# Mutating a nanobody against ClpS

The target is the ATP-dependent Clp protease adapter protein ClpS, from an unclassified Rhizobium.

Target sequence: MSDNDIALKPKARSKPKLDRPKLYKVILVNDDFTPREFVIMVLKAVFRMSEETGYRVMLTAHKLGTSVVVVCAKDIAETKAKEAVDFGKEAGFPLMFVTEPEE

Starting nanobody, numbered sequentially along the chain: QVQLVESGGGSVQAGGSLRLSCAASGNTSFINVAGWFRQAPGKEREGVAALNVFSGRTYYADSVKGRFTVSLDNAKNTVYLQMNSLKPEDTALYYCAASLGLLSRFLTDLGTIDYWGQGTQVTVSA

This is the structural model for those sequences.
Amino acid sequence: MSDNDIALKPKARSKPKLDRPKLYKVILVNDDFTPREFVIMVLKAVFRMSEETGYRVMLTAHKLGTSVVVVCAKDIAETKAKEAVDFGKEAGFPLMFVTEPEE
Amino acid sequence: QVQLVESGGGSVQAGGSLRLSCAASGNTSFINVAGWFRQAPGKEREGVAALNVFSGRTYYADSVKGRFTVSLDNAKNTVYLQMNSLKPEDTALYYCAASLGLLSRFLTDLGTIDYWGQGTQVTVSA
Repeated sequence: MSDNDIALKPKARSKPKLDRPKLYKVILVNDDFTPREFVIMVLKAVFRMSEETGYRVMLTAHKLGTSVVVVCAKDIAETKAKEAVDFGKEAGFPLMFVTEPEE
Repeated sequence: QVQLVESGGGSVQAGGSLRLSCAASGNTSFINVAGWFRQAPGKEREGVAALNVFSGRTYYADSVKGRFTVSLDNAKNTVYLQMNSLKPEDTALYYCAASLGLLSRFLTDLGTIDYWGQGTQVTVSA
């Protein structure tokens, strides 16, 4: 004798959904001093891009001033952006990644 | 894929010099850090010297500062370790290594190393 109690938790009034995670963009900011191969290396190392995808992201930033690299949870976006900037700092290049909310 | 092949090892008397070479082949355009490790019998592998491939910044273990120099020849895709004033305690198997990671972690965190060479023996007699 199985009890198919699919019913039903009573439908309690749920609280409004207040805790949906907001997503954040990580954005590569163009500069004229960081070598192309270095930018692609960082995109591969930190963001797991292929060389081809990294090249396209780098070229987009060059043409448009910025390029969206990834969209993810805030804490991950900030961590990855800082990690990527640290590669530039250590090498002495002005490489910049920033985060902003995705609406 | 990257392949690293060391050469230049051998035997020398204390006070002598040797120059190790590490030829890299394959897709090396995105290697950030290259350098050298060594392992003496009965000891753990330890970092010796490293450089950032793009900037040329270098980092050395305290035990070799002032005696060893790491350098890069981009045209040949080759990393060198010039070892001067050699001591018997420098006797070890020397490994070339490369990483996409940070220079600051290279010599102290073996888990960050992406590619290893096979090693070349250096023996320094008293």

All structures here are computer models, so every effect on binding is a prediction rather than a measurement.

## Candidate 1: Ser55 to leucine

With leucine in place of Ser55 in the nanobody's CDR2, predicted affinity is far lower. The serine rests against the target's Ala91, while the mutant has no reliable binding pose. The site may be too tight for leucine, and the parent sequence stays.

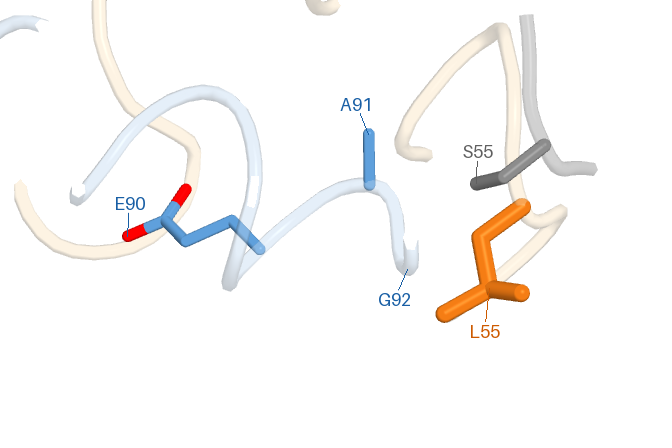
Leucine in place of Ser55 near ClpS Glu90, Ala91 and Gly92, with the old side chain gray, the new one orange and target residues blue. Throughout, dashed lines are the polar contacts of just the one model drawn; the text follows the consensus of the predictions, so the two can differ.

## Candidate 2: Ser55 to arginine, Gly101 to lysine

Arginine in place of Ser55, together with lysine in place of Gly101 in CDR3, sends computed binding sharply down. Both original residues are small, lying by the target's Ala91 and Phe87 respectively. Either long replacement could crowd the interface, but the model cannot place this candidate with confidence.

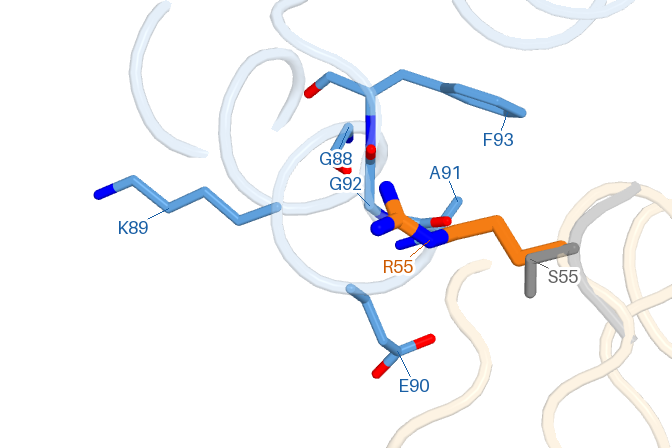
Arginine in place of Ser55, overlaid on the parent's pose beside ClpS Glu90, Ala91 and Phe93.

## Candidate 3: Leu100 to phenylalanine, Leu102 to valine

A nanobody with phenylalanine in place of Leu100 and valine in place of Leu102, both in CDR3, is predicted to bind much worse. In the parent, Leu100 meets the target's Lys44, and Leu102 lies against its Phe87 and Glu90. The replacements remain hydrophobic, so shape may be the problem, though no dependable pose emerges.

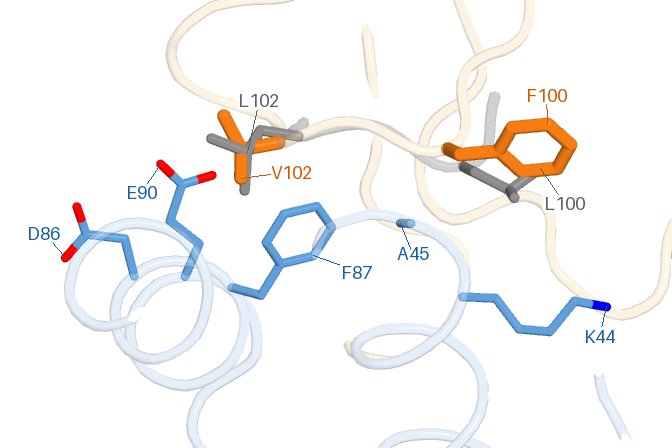
Phenylalanine in place of Leu100 and valine in place of Leu102, near ClpS Lys44, Phe87 and Glu90.

## Candidate 4: Ser29 to arginine

Arginine in place of Ser29 in CDR1 is computed to be favorable. Serine only grazes the target's Glu37, whereas arginine forms salt bridges with both Glu37 and Glu51. Its reach and positive charge appear to suit this acidic patch. In CDR2, Asn52 and Arg57 also gain contact with the target's Ala91, and Ser55 hydrogen-bonds to that residue's backbone. This becomes the parent sequence.

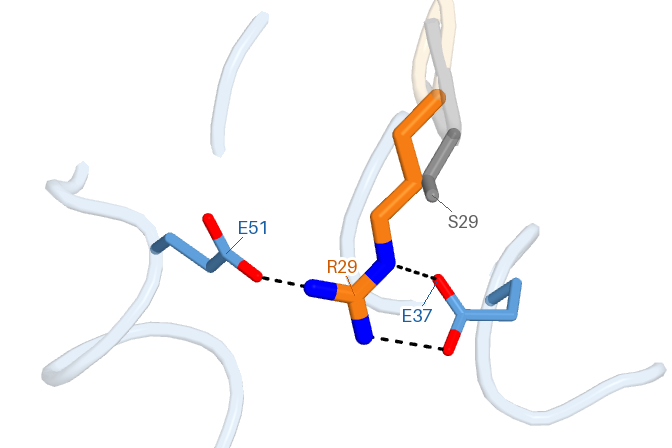
Arginine in place of Ser29, with ClpS Glu37 and Glu51.

## Candidate 5: Phe54 to histidine, Arg57 to glutamate

Predicted affinity is much lower with histidine in place of Phe54 and glutamate in place of Arg57, both in CDR2. Phe54 normally nestles among the target's Glu37, Phe38, Met41 and Phe93, while Arg57 hydrogen-bonds to the backbone of its Lys89 and Glu90. Histidine is more polar, and glutamate cannot donate those bonds. Either could explain why no convincing pose is found.

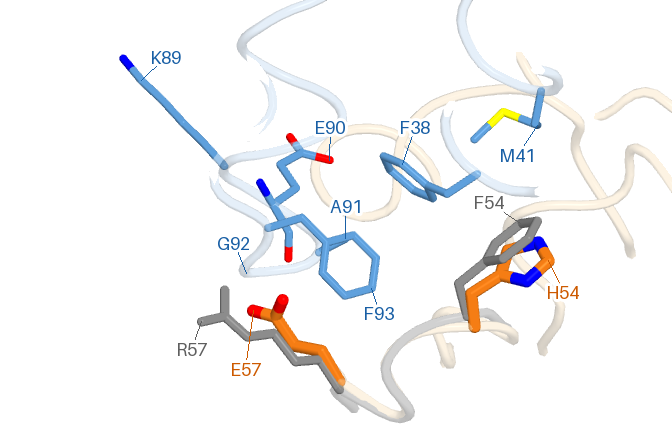
Histidine in place of Phe54 and glutamate in place of Arg57, overlaid on the parent's pose near ClpS Phe38, Met41, Glu90 and Phe93.

## Candidate 6: Phe30 to tyrosine, Leu100 to methionine

Computed binding goes up with tyrosine in place of Phe30 in CDR1 and methionine in place of Leu100. The ring stays against the target's Ile40, Met41, Lys44 and Glu51, and tyrosine adds a hydrogen bond to Glu51. Methionine, like leucine in this parent, only skims the target's Met41, Ala45 and Phe87. Neither mutation can be credited alone, and both carry forward.

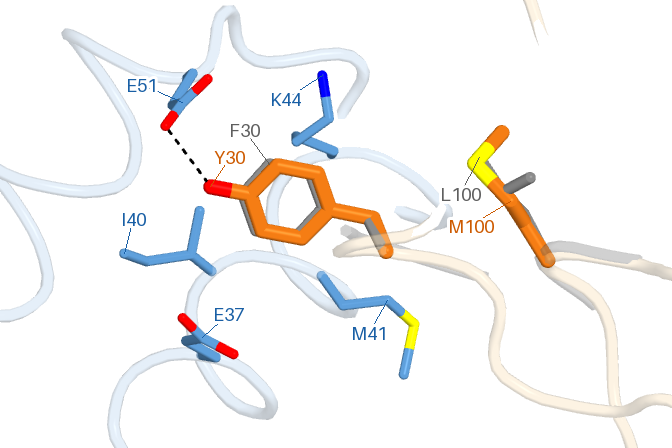
Tyrosine in place of Phe30 and methionine in place of Leu100, with ClpS Ile40, Met41, Lys44 and Glu51.

## Candidate 7: Leu102 to proline

Proline in place of Leu102 leaves predicted affinity about the same. Leucine covers the target's Asp86, Phe87 and Glu90, while the compact proline keeps only Phe87, and the nanobody's Tyr30 picks up the target's Glu37. Nonpolar contact with Phe87 may be the useful part of leucine's job. The parent sequence is kept.

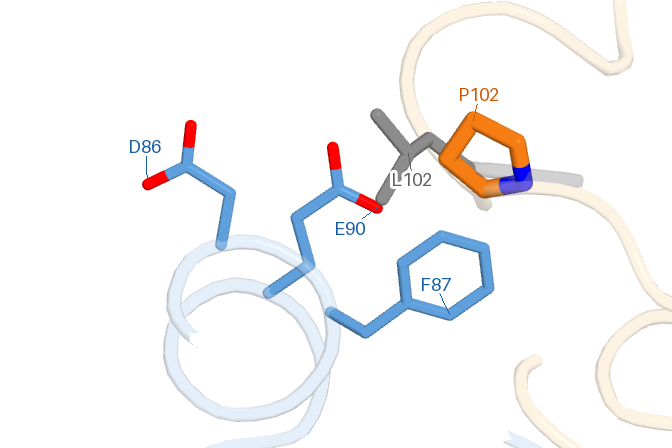
Proline in place of Leu102, beside ClpS Asp86, Phe87 and Glu90.

## Candidate 8: Arg57 to lysine

With lysine in place of Arg57, computed binding hardly moves. Arginine's hydrogen bonds to the target's Lys89 and Glu90 backbone disappear, as does its contact with Ala91, and lysine just brushes Glu90. Tyr30 again gains the target's Glu37. Those bonds seem dispensable, at least while the positive charge remains. Arginine stays.

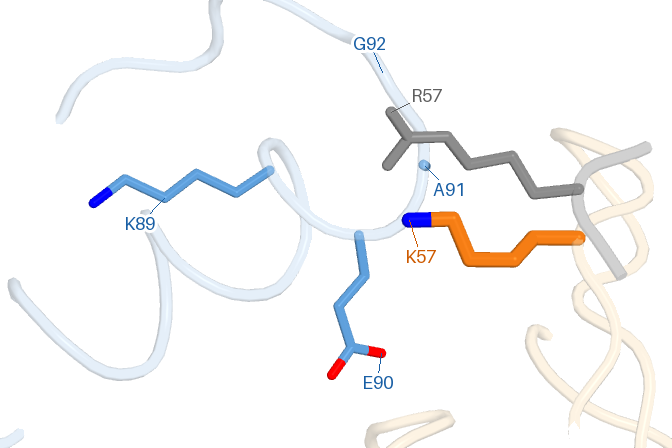
Lysine in place of Arg57, near ClpS Lys89, Glu90 and Ala91.

## Candidate 9: Arg29 to phenylalanine, Leu102 to tryptophan

Combining phenylalanine in place of Arg29 with tryptophan in place of Leu102 is computed to be strongly unfavorable. Phenylalanine cannot make the parent's salt bridge to the target's Glu51, and tryptophan may be too large for leucine's spot by the target's Phe87. The pose is too uncertain to distinguish these explanations.

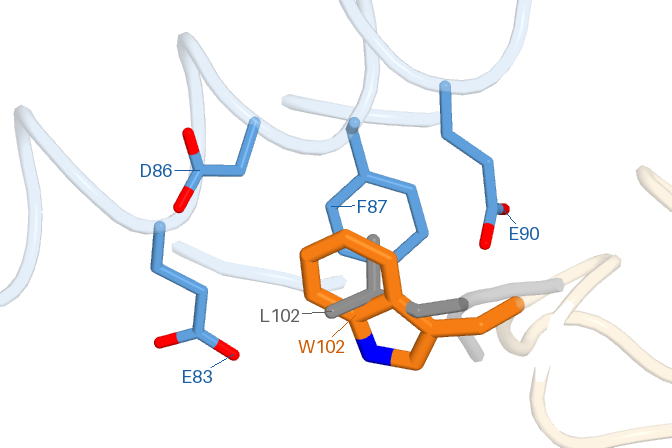
Tryptophan in place of Leu102, with ClpS Glu83, Asp86, Phe87 and Glu90.

## Candidate 10: Asn32 to lysine, Gly101 to valine

The candidate with lysine in place of Asn32 in CDR1 and valine in place of Gly101 is predicted to bind far worse. Asn32 sits against the target's Met41 and Phe87, and Gly101 lightly touches Phe87. Extra charge or bulk may fit poorly on this hydrophobic surface, although the model offers no trustworthy pose.

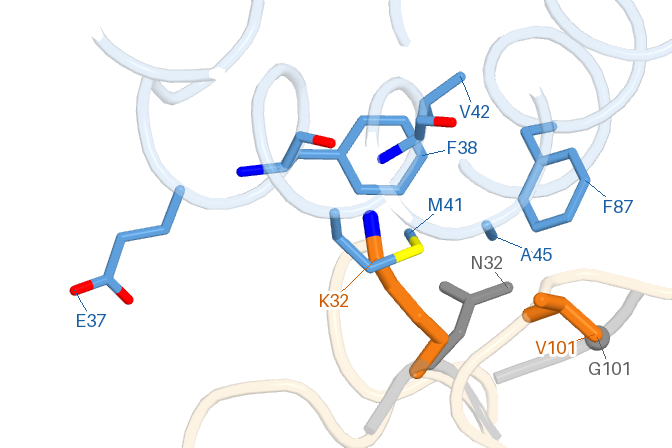
Lysine in place of Asn32 and valine in place of Gly101, overlaid on the parent's pose near ClpS Met41 and Phe87.

## Candidate 11: Tyr30 to aspartate, Ser55 to alanine

Aspartate in place of Tyr30 and alanine in place of Ser55 leave predicted affinity roughly level. Aspartate trades the ring's broad packing and hydrogen bond for a salt bridge with the target's Lys44, which may compensate. Alanine still touches the target's Ala91 but loses the hydrogen bond to its backbone, suggesting that small size matters more here than a hydroxyl. Neither mutation is adopted.

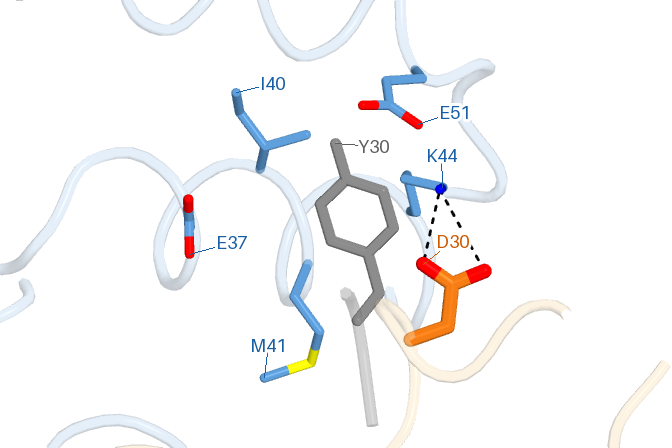
Aspartate in place of Tyr30, among ClpS Ile40, Met41, Lys44 and Glu51.

## Candidate 12: Asn52 to leucine

Leucine in place of Asn52 in CDR2 makes predicted affinity much higher. Asparagine touches the target's Ala91, whereas leucine leans on its Glu90, and Arg57 loses its hydrogen bond to the target's Lys89 backbone. A nonpolar side chain may be easier to bury against glutamate's carbon stem, but the contacts alone do not explain so large a gain. Leu52 joins the parent sequence.

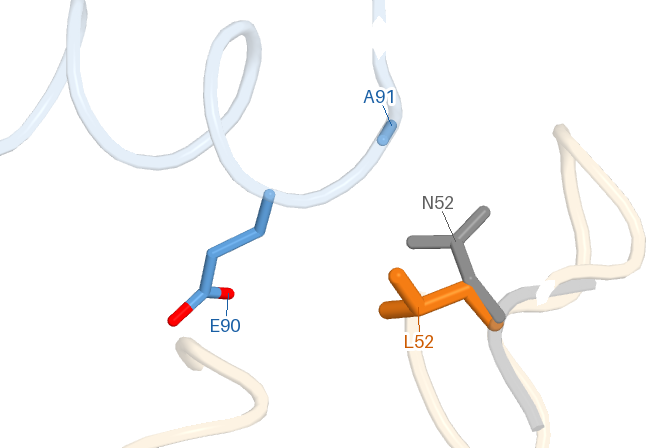
Leucine in place of Asn52, with ClpS Glu90 and Ala91.

## Candidate 13: Leu103 to phenylalanine, Ser104 to glutamine

Computed binding goes down steeply with phenylalanine in place of Leu103 and glutamine in place of Ser104, both in CDR3. Their backbones still hydrogen-bond to the target's Glu90, but the additional bond from serine's side chain is gone. A short hydroxyl may fit this glutamate especially well, though the bulkier phenylalanine could share the blame.

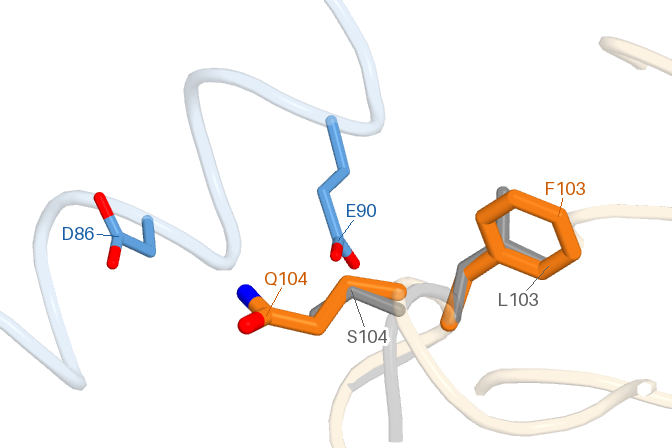
Phenylalanine in place of Leu103 and glutamine in place of Ser104, by ClpS Asp86 and Glu90.

## Candidate 14: Arg57 to lysine

On the parent carrying Leu52, lysine in place of Arg57 makes little difference to computed binding. Lysine keeps contact with the target's Ala91 but lacks the hydrogen bond to its Glu90 backbone. That bond again appears to matter little, and the parent sequence stands.

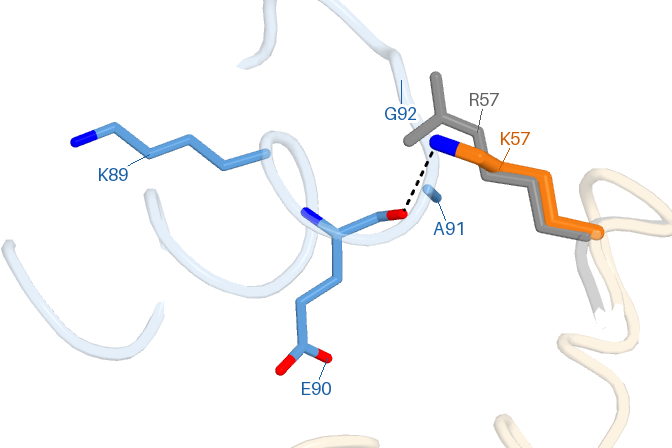
Lysine in place of Arg57, beside ClpS Lys89, Glu90, Ala91 and Gly92.

## Candidate 15: Met100 to asparagine, Leu103 to tryptophan

With asparagine in place of Met100 and tryptophan in place of Leu103, the design is far inferior by the score. Position 100 remains at the fringe of the interface, and tryptophan keeps the backbone hydrogen bond to the target's Glu90 while adding packing there. These contacts do not account for the drop, although both candidates with an aromatic residue at 103 fare poorly.

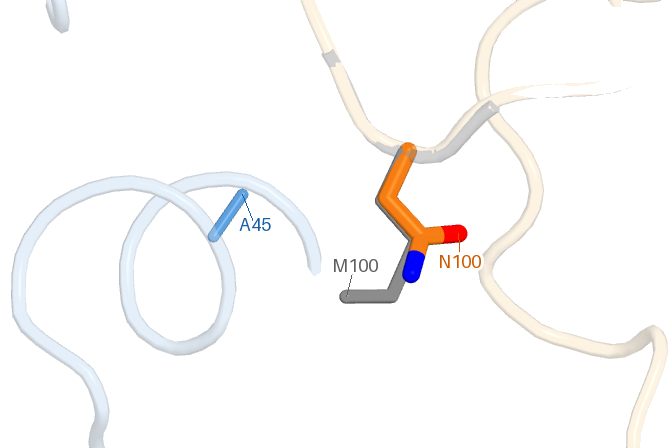
Asparagine in place of Met100, near ClpS Ala45.

## Candidate 16: Tyr30 to phenylalanine, Met100 to arginine

Phenylalanine in place of Tyr30, paired with arginine in place of Met100, is predicted to bind better. The restored phenylalanine keeps the target's Ile40, Met41, Lys44 and Glu51, but loses the Glu37 contact and the hydrogen bond to Glu51. Arginine makes the same glancing contacts as methionine, and the nanobody's Leu52 gains the target's Ala91. The source of the improvement is unclear, but tyrosine's hydrogen bond seems unnecessary. Both mutations enter the parent sequence.

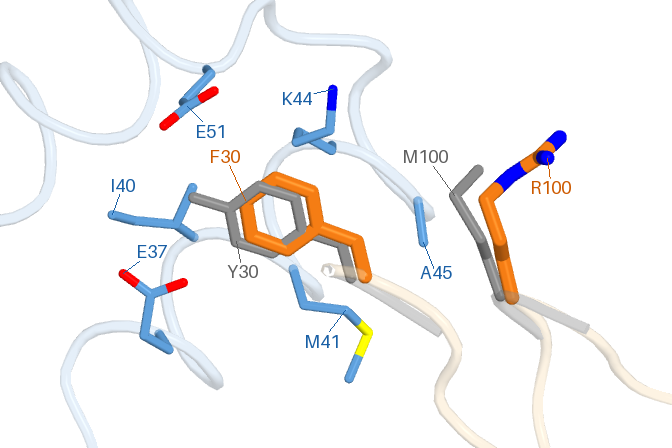
Phenylalanine in place of Tyr30 and arginine in place of Met100, with ClpS Ile40, Met41, Lys44, Ala45 and Glu51.

## Candidate 17: Asn32 to threonine, Leu103 to arginine

Threonine in place of Asn32, along with arginine in place of Leu103, is computed to be highly unfavorable. In the parent, Asn32 contacts the target's Met41 and Phe87, and Leu103's backbone bonds to its Glu90. Branching at 32 or charge at 103 might disturb that arrangement, but without a credible pose the cause stays open.

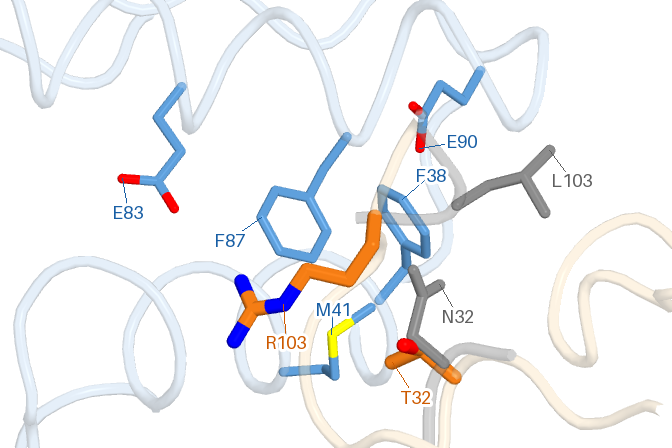
Threonine in place of Asn32 and arginine in place of Leu103, overlaid on the parent's pose near ClpS Met41, Phe87 and Glu90.

## The resulting design

Candidate 16 is the best overall, with a confidently modeled interface and far higher predicted affinity than the start. It carries arginine in place of Ser29, leucine in place of Asn52 and arginine in place of Leu100.

Final sequence: QVQLVESGGGSVQAGGSLRLSCAASGNTRFINVAGWFRQAPGKEREGVAALLVFSGRTYYADSVKGRFTVSLDNAKNTVYLQMNSLKPEDTALYYCAASRGLLSRFLTDLGTIDYWGQGTQVTVSA

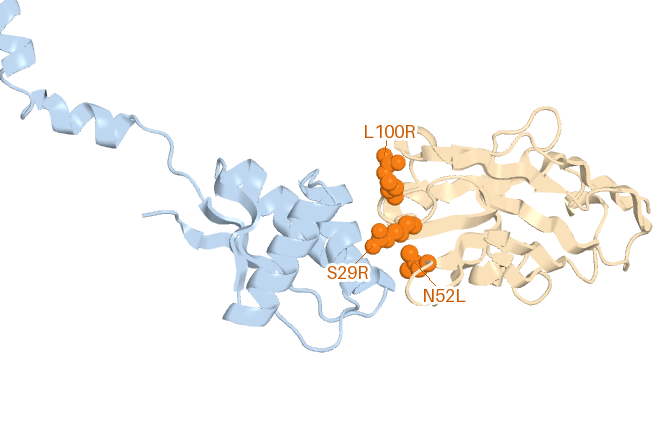
The final complex, with ClpS pale blue, the nanobody pale orange and side chains that differ from the start as orange spheres.

## What ClpS wants from a binder

The predictions favor arginine at nanobody position 29, facing the target's Glu37 and Glu51, and leucine at 52, against its Glu90 and Ala91. Each helps as a single mutation.

Around them, the nanobody's Phe54 covers the target's Phe38, Met41 and Phe93, while Leu102 covers its Phe87, where proline also serves. The backbones of Leu103 and Ser104, plus the serine hydroxyl, hold the target's Glu90. Position 30 is more flexible, accepting either aromatic ring tried or, alongside Ala55, an aspartate paired with the target's Lys44. Position 57 takes arginine or lysine, and the peripheral position 100 accommodates leucine, methionine or arginine.

The models favor keeping position 55 small. They also suggest avoiding bulk at 101, aromatics at 103 and replacements for Asn32, Phe54 or Ser104, though those warnings all come from paired mutations and are less certain.